# A nanobody against an acidic face of a TfoX/Sxy regulator

A surface that mixes carboxylates with greasy side chains poses a chemical problem: a binder must cover the nonpolar groups without stripping water from charges it cannot compensate. The site here, on a TfoX/Sxy family transcriptional regulator of competence genes from Terracoccus luteus, is such a surface, built from acidic helices, a loop and neighboring strands.

Target sequence: MSTSDEAGVQAVDEARESFVDLLPMGPDIELRRMFGTLAALVDGHVFALVLGDQIGVKVGEAGRSELSRMPGSAPLLLGGRPMVSFPALPPGLDDDEVHAWLSRARDHVVAHPPQPRRRRR

Starting nanobody: QVQLVESGGGLVQPGGRLRLSCAASGFEGRLKNMQWYRQSPGTERELVAAIHSKISFRDYGDSVKGRFTISRDNAKTTVYLEMNSLKPEDTATYYCSAIVDFRLYWGRGTQVTVSS

The predicted pose of the binder on its target:
């Protein structure tokens, strides 16, 4: 049994648990599994996702710039391709900081929707 | 199977009080976030209050801050919404929602009517 394999699986599980535990909630929030990720959507648009042991947040160019200046900052890679719109949160953030970034991402997507809001069920 | 059952709704006069309950059952996973939403006919559903599983944050809608309090029991299978200083604008169907095993579940709702 490889220690790095066990640690990697545990880190993925912890990231998904933390992501869900720290999501901002609201009437249009959805969770969706897709392509090895767990995504959070507002009004049908993804604002955050967890991929592997990383949480990515759609916070616009200003937020991306802020995150890029933090130690440990890196883009998320999906199938080898960078997800530029979803900069990863750096390691070492506490729960309040993660919640704040997720909330900022939700607010960003609500304010800058790529499509008109979908009708609710 | 997961069920969420709301209770405690009813008719109350302005300035009155109500306590809503939501009991969660039929699950094997861990209860994550629990929330209260409300909706009046012809309006969009809005968040009233949320209680998180890992952090002590309580989120409240702006229109209910200072008047409503969300709490949960020691078993973390029931959440409450204590509603004080009720106004006609609080009239709505109130829905409980919870995350279980990364899925979002909803109750059927309970009616709150604030009228003289």
């Amino acid at each position: 049994m490889s220690t790095s394999d066990e640690a990697g699986v545990q880190a993925v599980d912890e990231a998904r648990e933390s992501f869900v535990d720290l999501l901002p909630m609201g009437p249009d929030i959805e969770l969706r599994r897709m392509f090895g990720t767990l995504a959070a959507l507002v009004d049908g648009h993804v604002f955050a996702l967890v991929l592997g042991d990383q949480i990515g947040v759609k916070v616009g160019e200003a937020g991306r710039s802020e995150l890029s200046r933090m130690p440990g900052s890196a883009p998320l890679l999906l199938g080898g391709r960078p997800m530029v719109s979803f900069p990863a949160l750096p390691p070492g953030l506490d729960d309040d900081e993660v919640h704040a970034w997720l909330s900022r991402a939700r607010d960003h997507v609500v304010a800058h929707p790529p499509q008109p809001r979908r009708r609710r069920r | 199977q997961v069920q969420l059952v709301e209770s405690g709704g009813g008719l109350v006069q302005p300035g009155g009080r109500l306590r809503l309950s939501c009991a969660a059952s039929g699950f094997e996973g861990r209860l994550k976030n629990m929330q209260w939403y409300r909706q009046s006919p012809g309006t969009e559903r809005e968040l009233v209050a949320a209680i998180h599983s890992k952090i002590s944050f309580r989120d409240y809608g702006d229109s209910v801050k200072g008047r409503f309090t969300i709490s949960r029991d020691n078993a973390k299978t029931t959440v409450y919404l204590e509603m004080n200083s009720l106004k006609p604008e609080d009239t709505a169907t109130y829905y409980c929602s919870a995350i279980v095993d990364f899925r979002l579940y909803w109750g059927r709702g309970t009616q709150v009517t604030v009228s003289s």

Residues are numbered sequentially along each chain, not by an antibody scheme. All structures and binding outcomes here come from prediction, and none is measured. Each mutant is compared with the parent, meaning the best design so far.

## CDR2 and the Met25 loop

The first edit is H52Y. The binder's His52, in CDR2, only grazes target Asp21, Leu23 and His99. The mutant's predicted association with the target is on par with the parent's, and the edit is not kept. Tyrosine hydrogen-bonds to the backbone of target Met25 and rests against Met25 and His99, but binder Ser53 loses its hydrogen bond to target Asp21. Gains and losses may simply cancel.

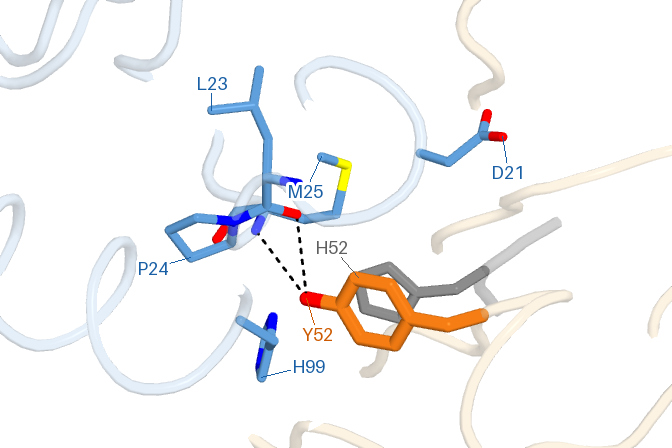
H52Y beside target Asp21, Met25 and His99, with the old side chain gray, the new one orange and target residues blue. Dashes in these pictures mark polar contacts in a single prediction; the discussion ignores those that don't recur across predictions.

Next comes A50L+I99W. Binder Ala50 in CDR2 lightly brushes target Met25, while Ile99 in CDR3 lies against target Val20, Met25 and Leu31. This variant is predicted to bind worse, and no reliable complex emerges. Both edits add bulk near Met25, so crowding is plausible, though neither can be blamed alone.

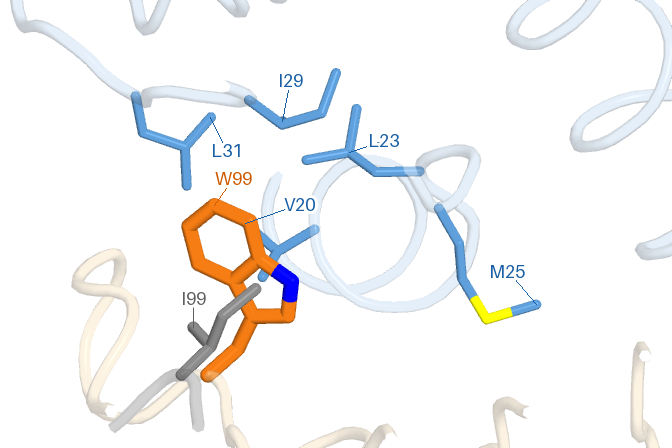
I99W with target Val20, Met25 and Leu31.

Q35L changes a binder glutamine at the end of CDR1 that leans on target Met25. The mutant is a weaker predicted hit than the parent, with no dependable placement on the target. Leucine would seem a natural partner for methionine, so perhaps glutamine's reach or polar tip matters here.

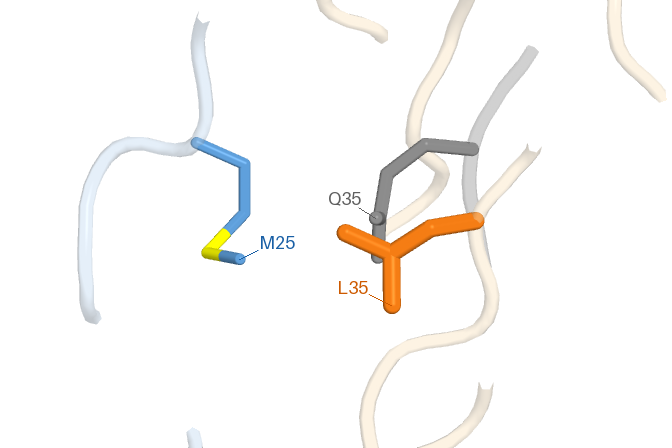
Q35L next to target Met25.

## CDR3 and the patch around Val20

I99F+F102H alters both the binder's Ile99, on target Val20, Met25 and Leu31, and its Phe102, which covers target Arg16, Glu17, Val20 and Leu38. The variant seems, by prediction, to bind less strongly than the parent. Its binding arrangement is uncertain. A rigid ring may fit poorly at 99, or histidine may be too polar at 102.

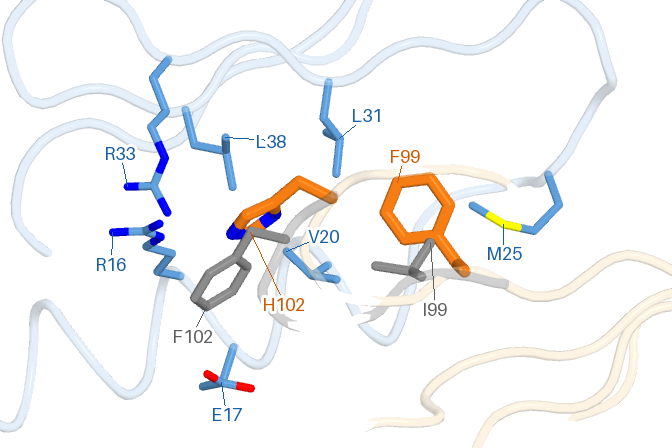
I99F+F102H among target Arg16, Glu17, Val20, Met25, Leu31 and Leu38.

F57K+F102R replaces binder Phe57, a CDR2 residue resting on target His99, and Phe102 on its patch around target Val20. The pair is predicted to hurt binding and yields no trustworthy pose. Positive charge might suit an acidic target, but these edits give up aromatic packing, and one puts arginine near target Arg16. Their effects cannot be separated.

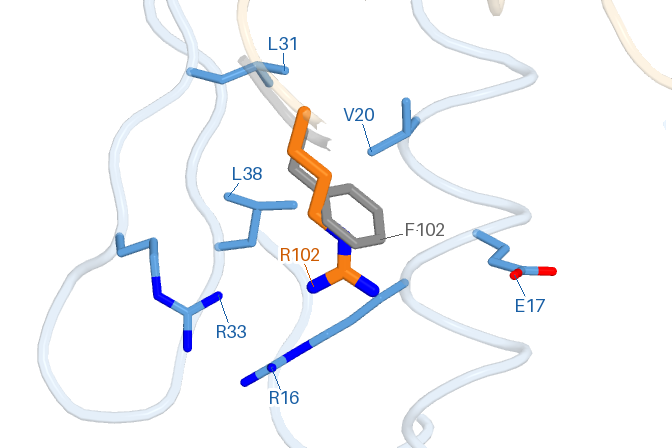
F102R with target Arg16, Glu17, Val20 and Leu38.

## CDR1 and CDR2 around Asp21

R30K changes a binder arginine in CDR1 that has no consistent contact with the target. The mutant's computed association is strongly favored over the parent's, and it becomes the new parent. Lys30 itself merely skims target Glu17. Elsewhere, binder Asn33 gains a hydrogen bond to the backbone of target Leu23, Ser53 gains a backbone hydrogen bond with target Asp21, and Lys54 reaches target Ser18, while Lys32 loses its salt bridge to Asp21. The benefit is probably indirect, arising from how the loops settle.

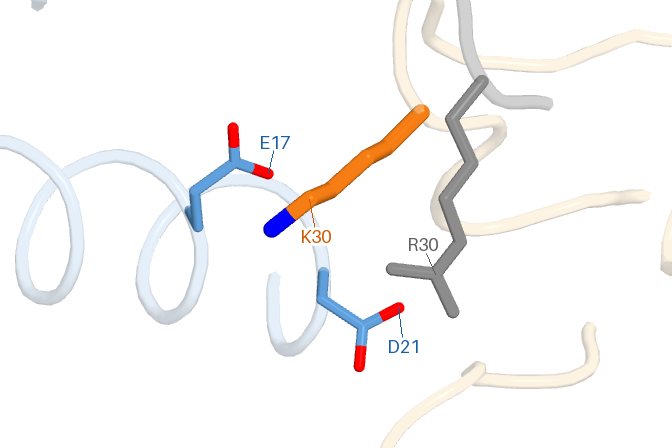
R30K near target Glu17 and Asp21.

Now consider N33S+H52Y. In this parent, binder Asn33 in CDR1 hydrogen-bonds to the backbone of target Val20, Asp21 and Leu23, and His52 bonds to the Asp21 backbone and touches Leu22. The variant is predicted to bind much worse. Serine hardly reaches target Val20, tyrosine lies on target His99, and binder Ser53 and Lys54 lose their backbone bonds with Asp21. Target carbonyls exposed at the end of a helix need well-placed donors, and either edit could disrupt that arrangement.

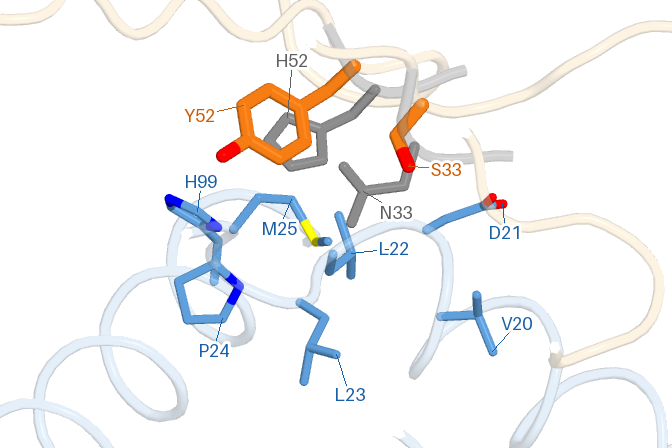
N33S+H52Y along target Val20, Asp21, Leu22, Leu23 and His99.

H52T+D59I removes the same histidine from the target Asp21 backbone and replaces binder Asp59, a CDR2 residue just within reach of target His99. The result is a weaker predicted hit than the parent. Thr52 touches Asp21 without the hydrogen bond, Ile59 finds no lasting partner, and binder Asn33 loses a bond to the Asp21 backbone. Threonine may be too short to stand in for histidine, although D59I could contribute.

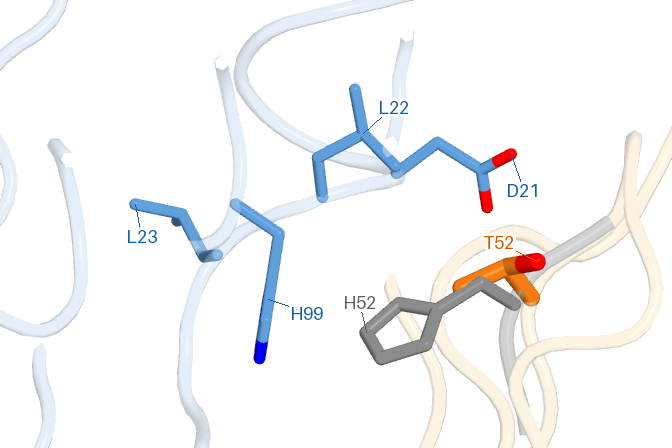
H52T beside target Asp21, Leu22 and His99.

In I55F+D101E, the outgoing binder residues are Ile55 in CDR2, seated on target Leu22 and Asp95, and Asp101 in CDR3, which grazes target Arg33. The model suggests that this variant binds far less strongly than the parent. Glu101 remains marginal, while Phe55 extends to target Asp96 and His99. However, binder Asn33 loses bonds to the backbone of target Asp21 and Leu23. The ring may gain its extra contact by shifting the neighboring loops, though the two edits are confounded.

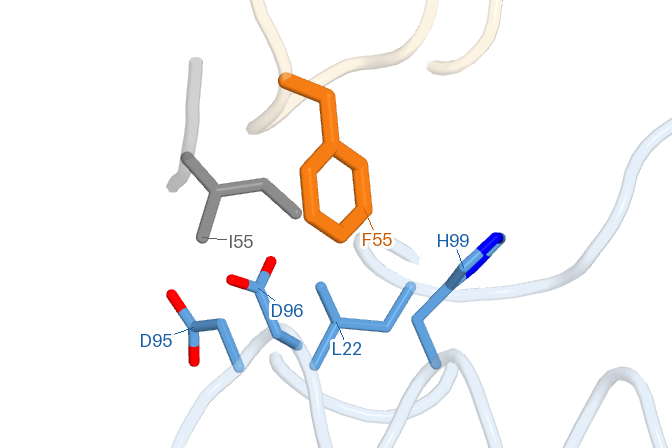
I55F against target Leu22, Asp95, Asp96 and His99.

K32D+K54R changes two binder lysines. Lys32 in CDR1 forms a salt bridge with target Glu17 and touches Val20 and Asp21; Lys54 in CDR2 lies along target Ser18, Asp21 and Asp95. The pair is predicted to help binding, and both edits pass into the new parent. Arg54 forms salt bridges with target Glu14, Glu17 and Asp95, as its broad guanidinium group is well suited to do. Asp32 sits close to the like charge of target Asp21. Arginine is the likelier source of the gain, but no mutant separates the two.

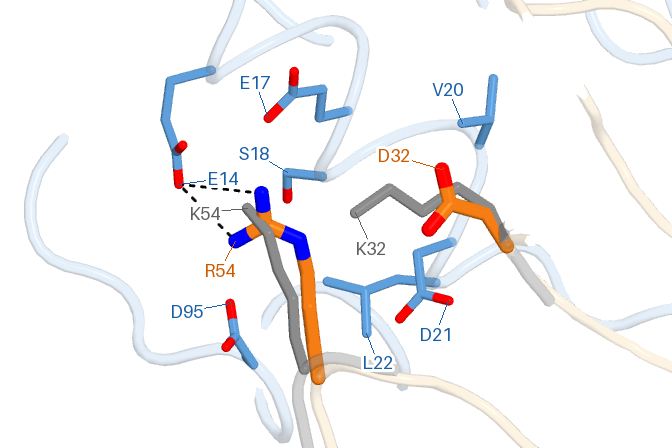
K32D+K54R among target Glu14, Glu17, Ser18, Asp21 and Asp95.

S53H+R54H replaces binder Ser53, which shares a backbone hydrogen bond with target Asp21, and the arginine that bridges target Glu14, Glu17 and Asp95. Predicted association is strongly disfavored relative to the parent. Both histidines keep backbone bonds with Asp21, but the salt bridges vanish. Histidine is shorter and mostly neutral, which probably explains much of the loss, though added bulk at 53 may also count.

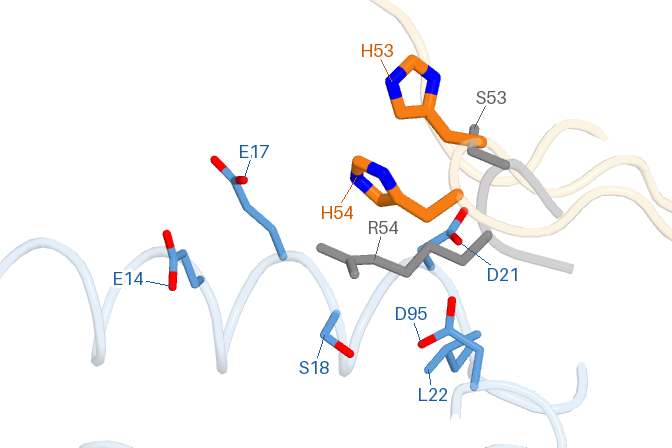
S53H+R54H facing target Glu14, Glu17, Asp21 and Asp95.

## Side chains on either side of Val20

N33T tests binder Asn33 alone, with its bonds to the backbone of target Val20, Asp21 and Leu23. This variant is predicted to bind much worse and has no convincing docked structure. Threonine, like serine earlier, offers a short hydroxyl where an amide stood, and probably cannot span the same backbone groups.

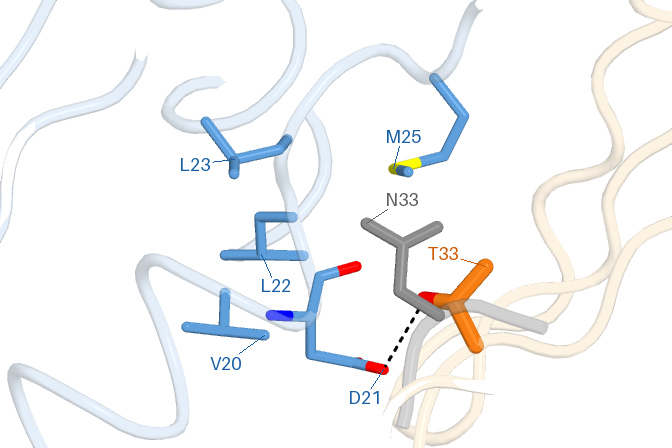
N33T with target Val20, Asp21, Leu23 and Met25.

I99L swaps the binder's isoleucine, now against target Val20 and Leu31, for its isomer. The mutant is a far weaker predicted hit than the parent, without a reliable pose. Size and greasiness are essentially unchanged, so shape is the likely issue. A need for isoleucine's branching near the backbone would also fit the mutants with tryptophan and phenylalanine here.

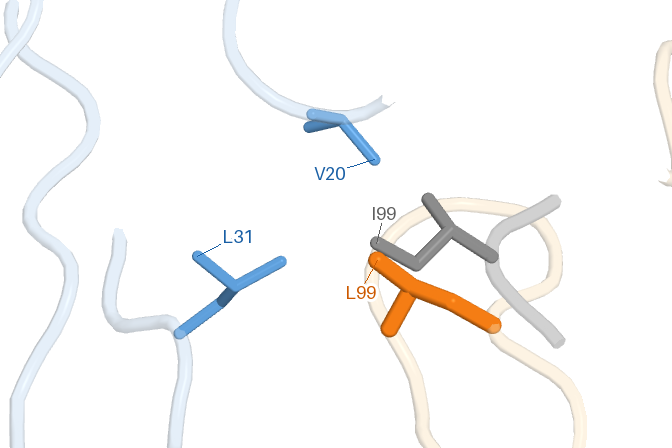
I99L between target Val20 and Leu31.

H52Y returns on its own, in a parent whose His52 hydrogen-bonds to the backbone of target Asp21. By prediction it binds far less strongly than the parent. Tyrosine rests on target His99, and binder Asn33, Ser53 and Arg54 all lose backbone bonds with Asp21. The same edit is neutral in the starting design, where His52 makes little contact, so its cost seems to depend on the network it disturbs.

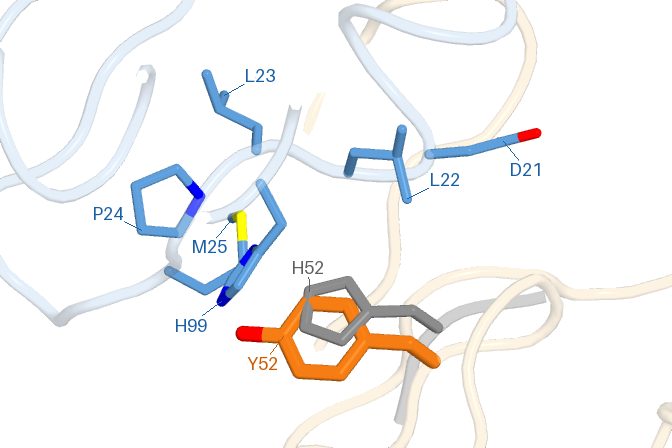
H52Y near target Asp21, Leu22, Met25 and His99.

## The Arg16 and His99 flanks

F102I takes the binder's ring off target Arg16, Glu17, Val20 and Leu38. The edit is predicted to hurt binding. Isoleucine contacts target Arg33 and Leu38 and no longer covers the helix, suggesting that a compact side chain cannot span this patch.

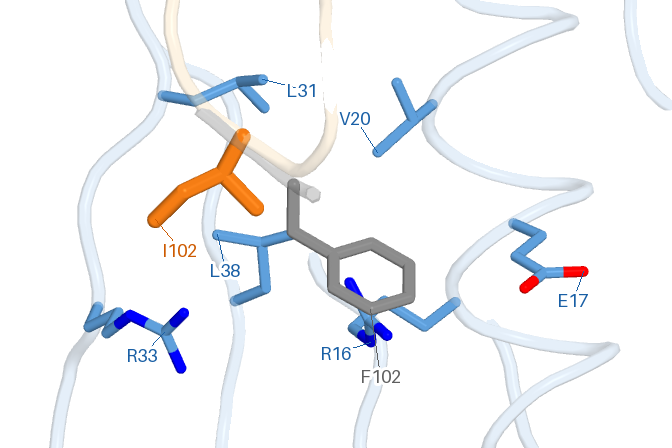
F102I with target Arg16, Val20, Arg33 and Leu38.

F102L puts leucine in place of that ring, on the same target patch. Modelled association is disfavored relative to the parent. Leucine keeps contact with target Arg16, Val20 and Leu38, but not Glu17. It may lack the flat face that an aromatic ring lays against a helix.

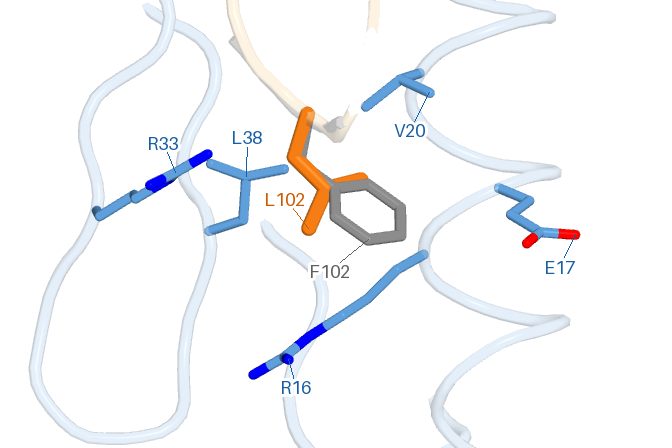
F102L with target Arg16, Glu17, Val20 and Leu38.

H52Y+F102I combines edits to the binder's histidine at the target Asp21 backbone and its ring over target Arg16 and Val20. The variant is predicted to bind much worse. Tyr52 bonds to the backbone of target Met25, Ile102 contacts target Leu31, Arg33 and Leu38, and binder Asn33 loses bonds with Asp21 and Leu23. Each edit is unfavorable alone in this parent, and the new contacts apparently do not compensate.

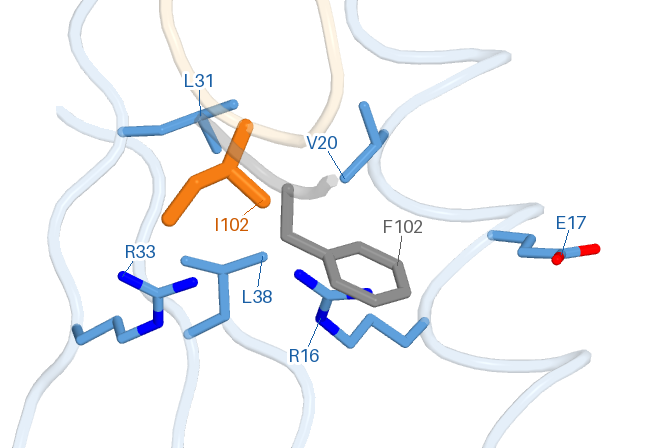
F102I beside target Arg16, Val20, Leu31, Arg33 and Leu38.

I55F now appears alone, where binder Ile55 touches target Leu22, Asp95, Asp96 and His99. It is a weaker predicted hit than the parent. The ring keeps these partners except Asp96. Since the earlier Phe55 mutant touches Asp96 and also falls behind, that lost contact is an unlikely explanation; the ring may simply fit less well.

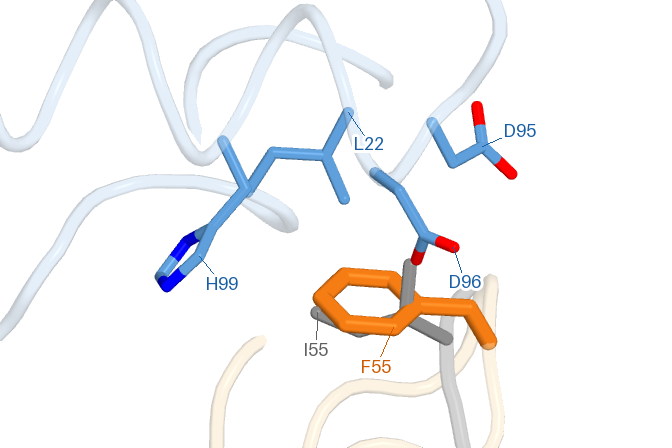
I55F with target Leu22, Asp95, Asp96 and His99.

F102Y adds a hydroxyl to the binder ring lying on target Arg16, Glu17, Val20 and Leu38. The variant is expected to bind about as strongly as the parent, which is retained. Tyrosine touches the same target residues as leucine does, again missing Glu17. This points to the aromatic ring, more than the Glu17 contact, as the useful feature.

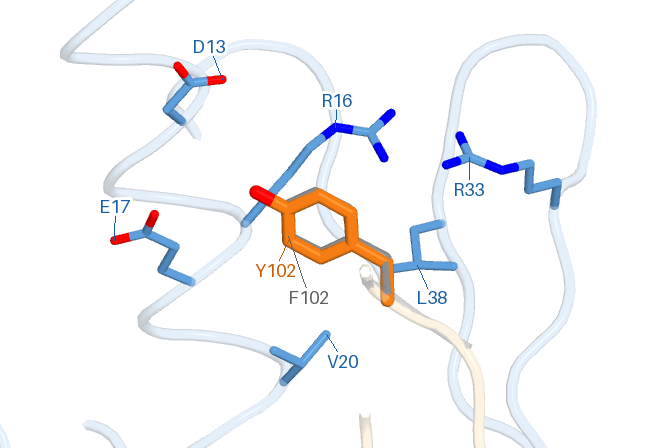
F102Y with target Arg16, Glu17, Val20 and Leu38.

## The interface as a whole

The best design carries R30K+K32D+K54R. It is predicted to bind far better than the starting nanobody, although its modelled interface is only moderately confident.

Final nanobody: QVQLVESGGGLVQPGGRLRLSCAASGFEGKLDNMQWYRQSPGTERELVAAIHSRISFRDYGDSVKGRFTISRDNAKTTVYLEMNSLKPEDTATYYCSAIVDFRLYWGRGTQVTVSS

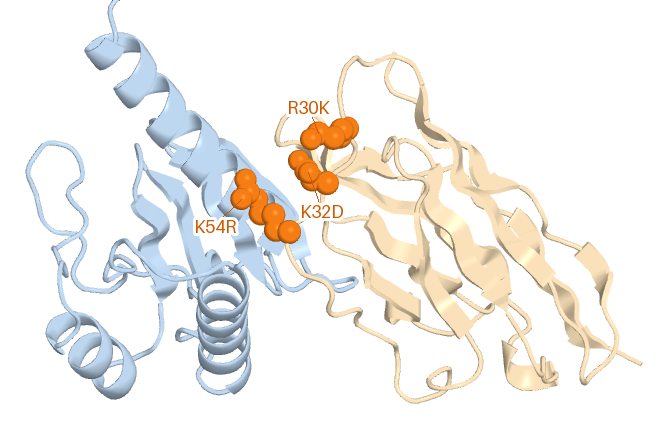
The final complex, with the target pale blue, the binder pale orange and side chains that differ from the start as orange spheres.

The predictions favor a binder that hydrogen-bonds to the target backbone from Val20 to Leu23, using asparagine at 33 and histidine at 52, supported by backbone bonds from 53 and 54. They favor arginine at binder position 54, reaching target Glu14, Glu17 and Asp95. Lysine is preferred to arginine at 30, apparently for indirect reasons, while Asp32 has no demonstrated merit of its own.

Around this polar center, the predictions favor isoleucine at binder position 99 against target Val20 and Leu31, isoleucine at 55 against target Leu22 and the Asp95 helix, and glutamine at 35 on target Met25. Position 102 calls for phenylalanine or tyrosine over target Arg16, Val20 and Leu38. The changes to avoid are short hydroxyl side chains at 33, aliphatic ones at 102, reshaping Ile99, and larger rings at 52 or 55, whose new contacts can come at the expense of the hydrogen bonds around target Asp21.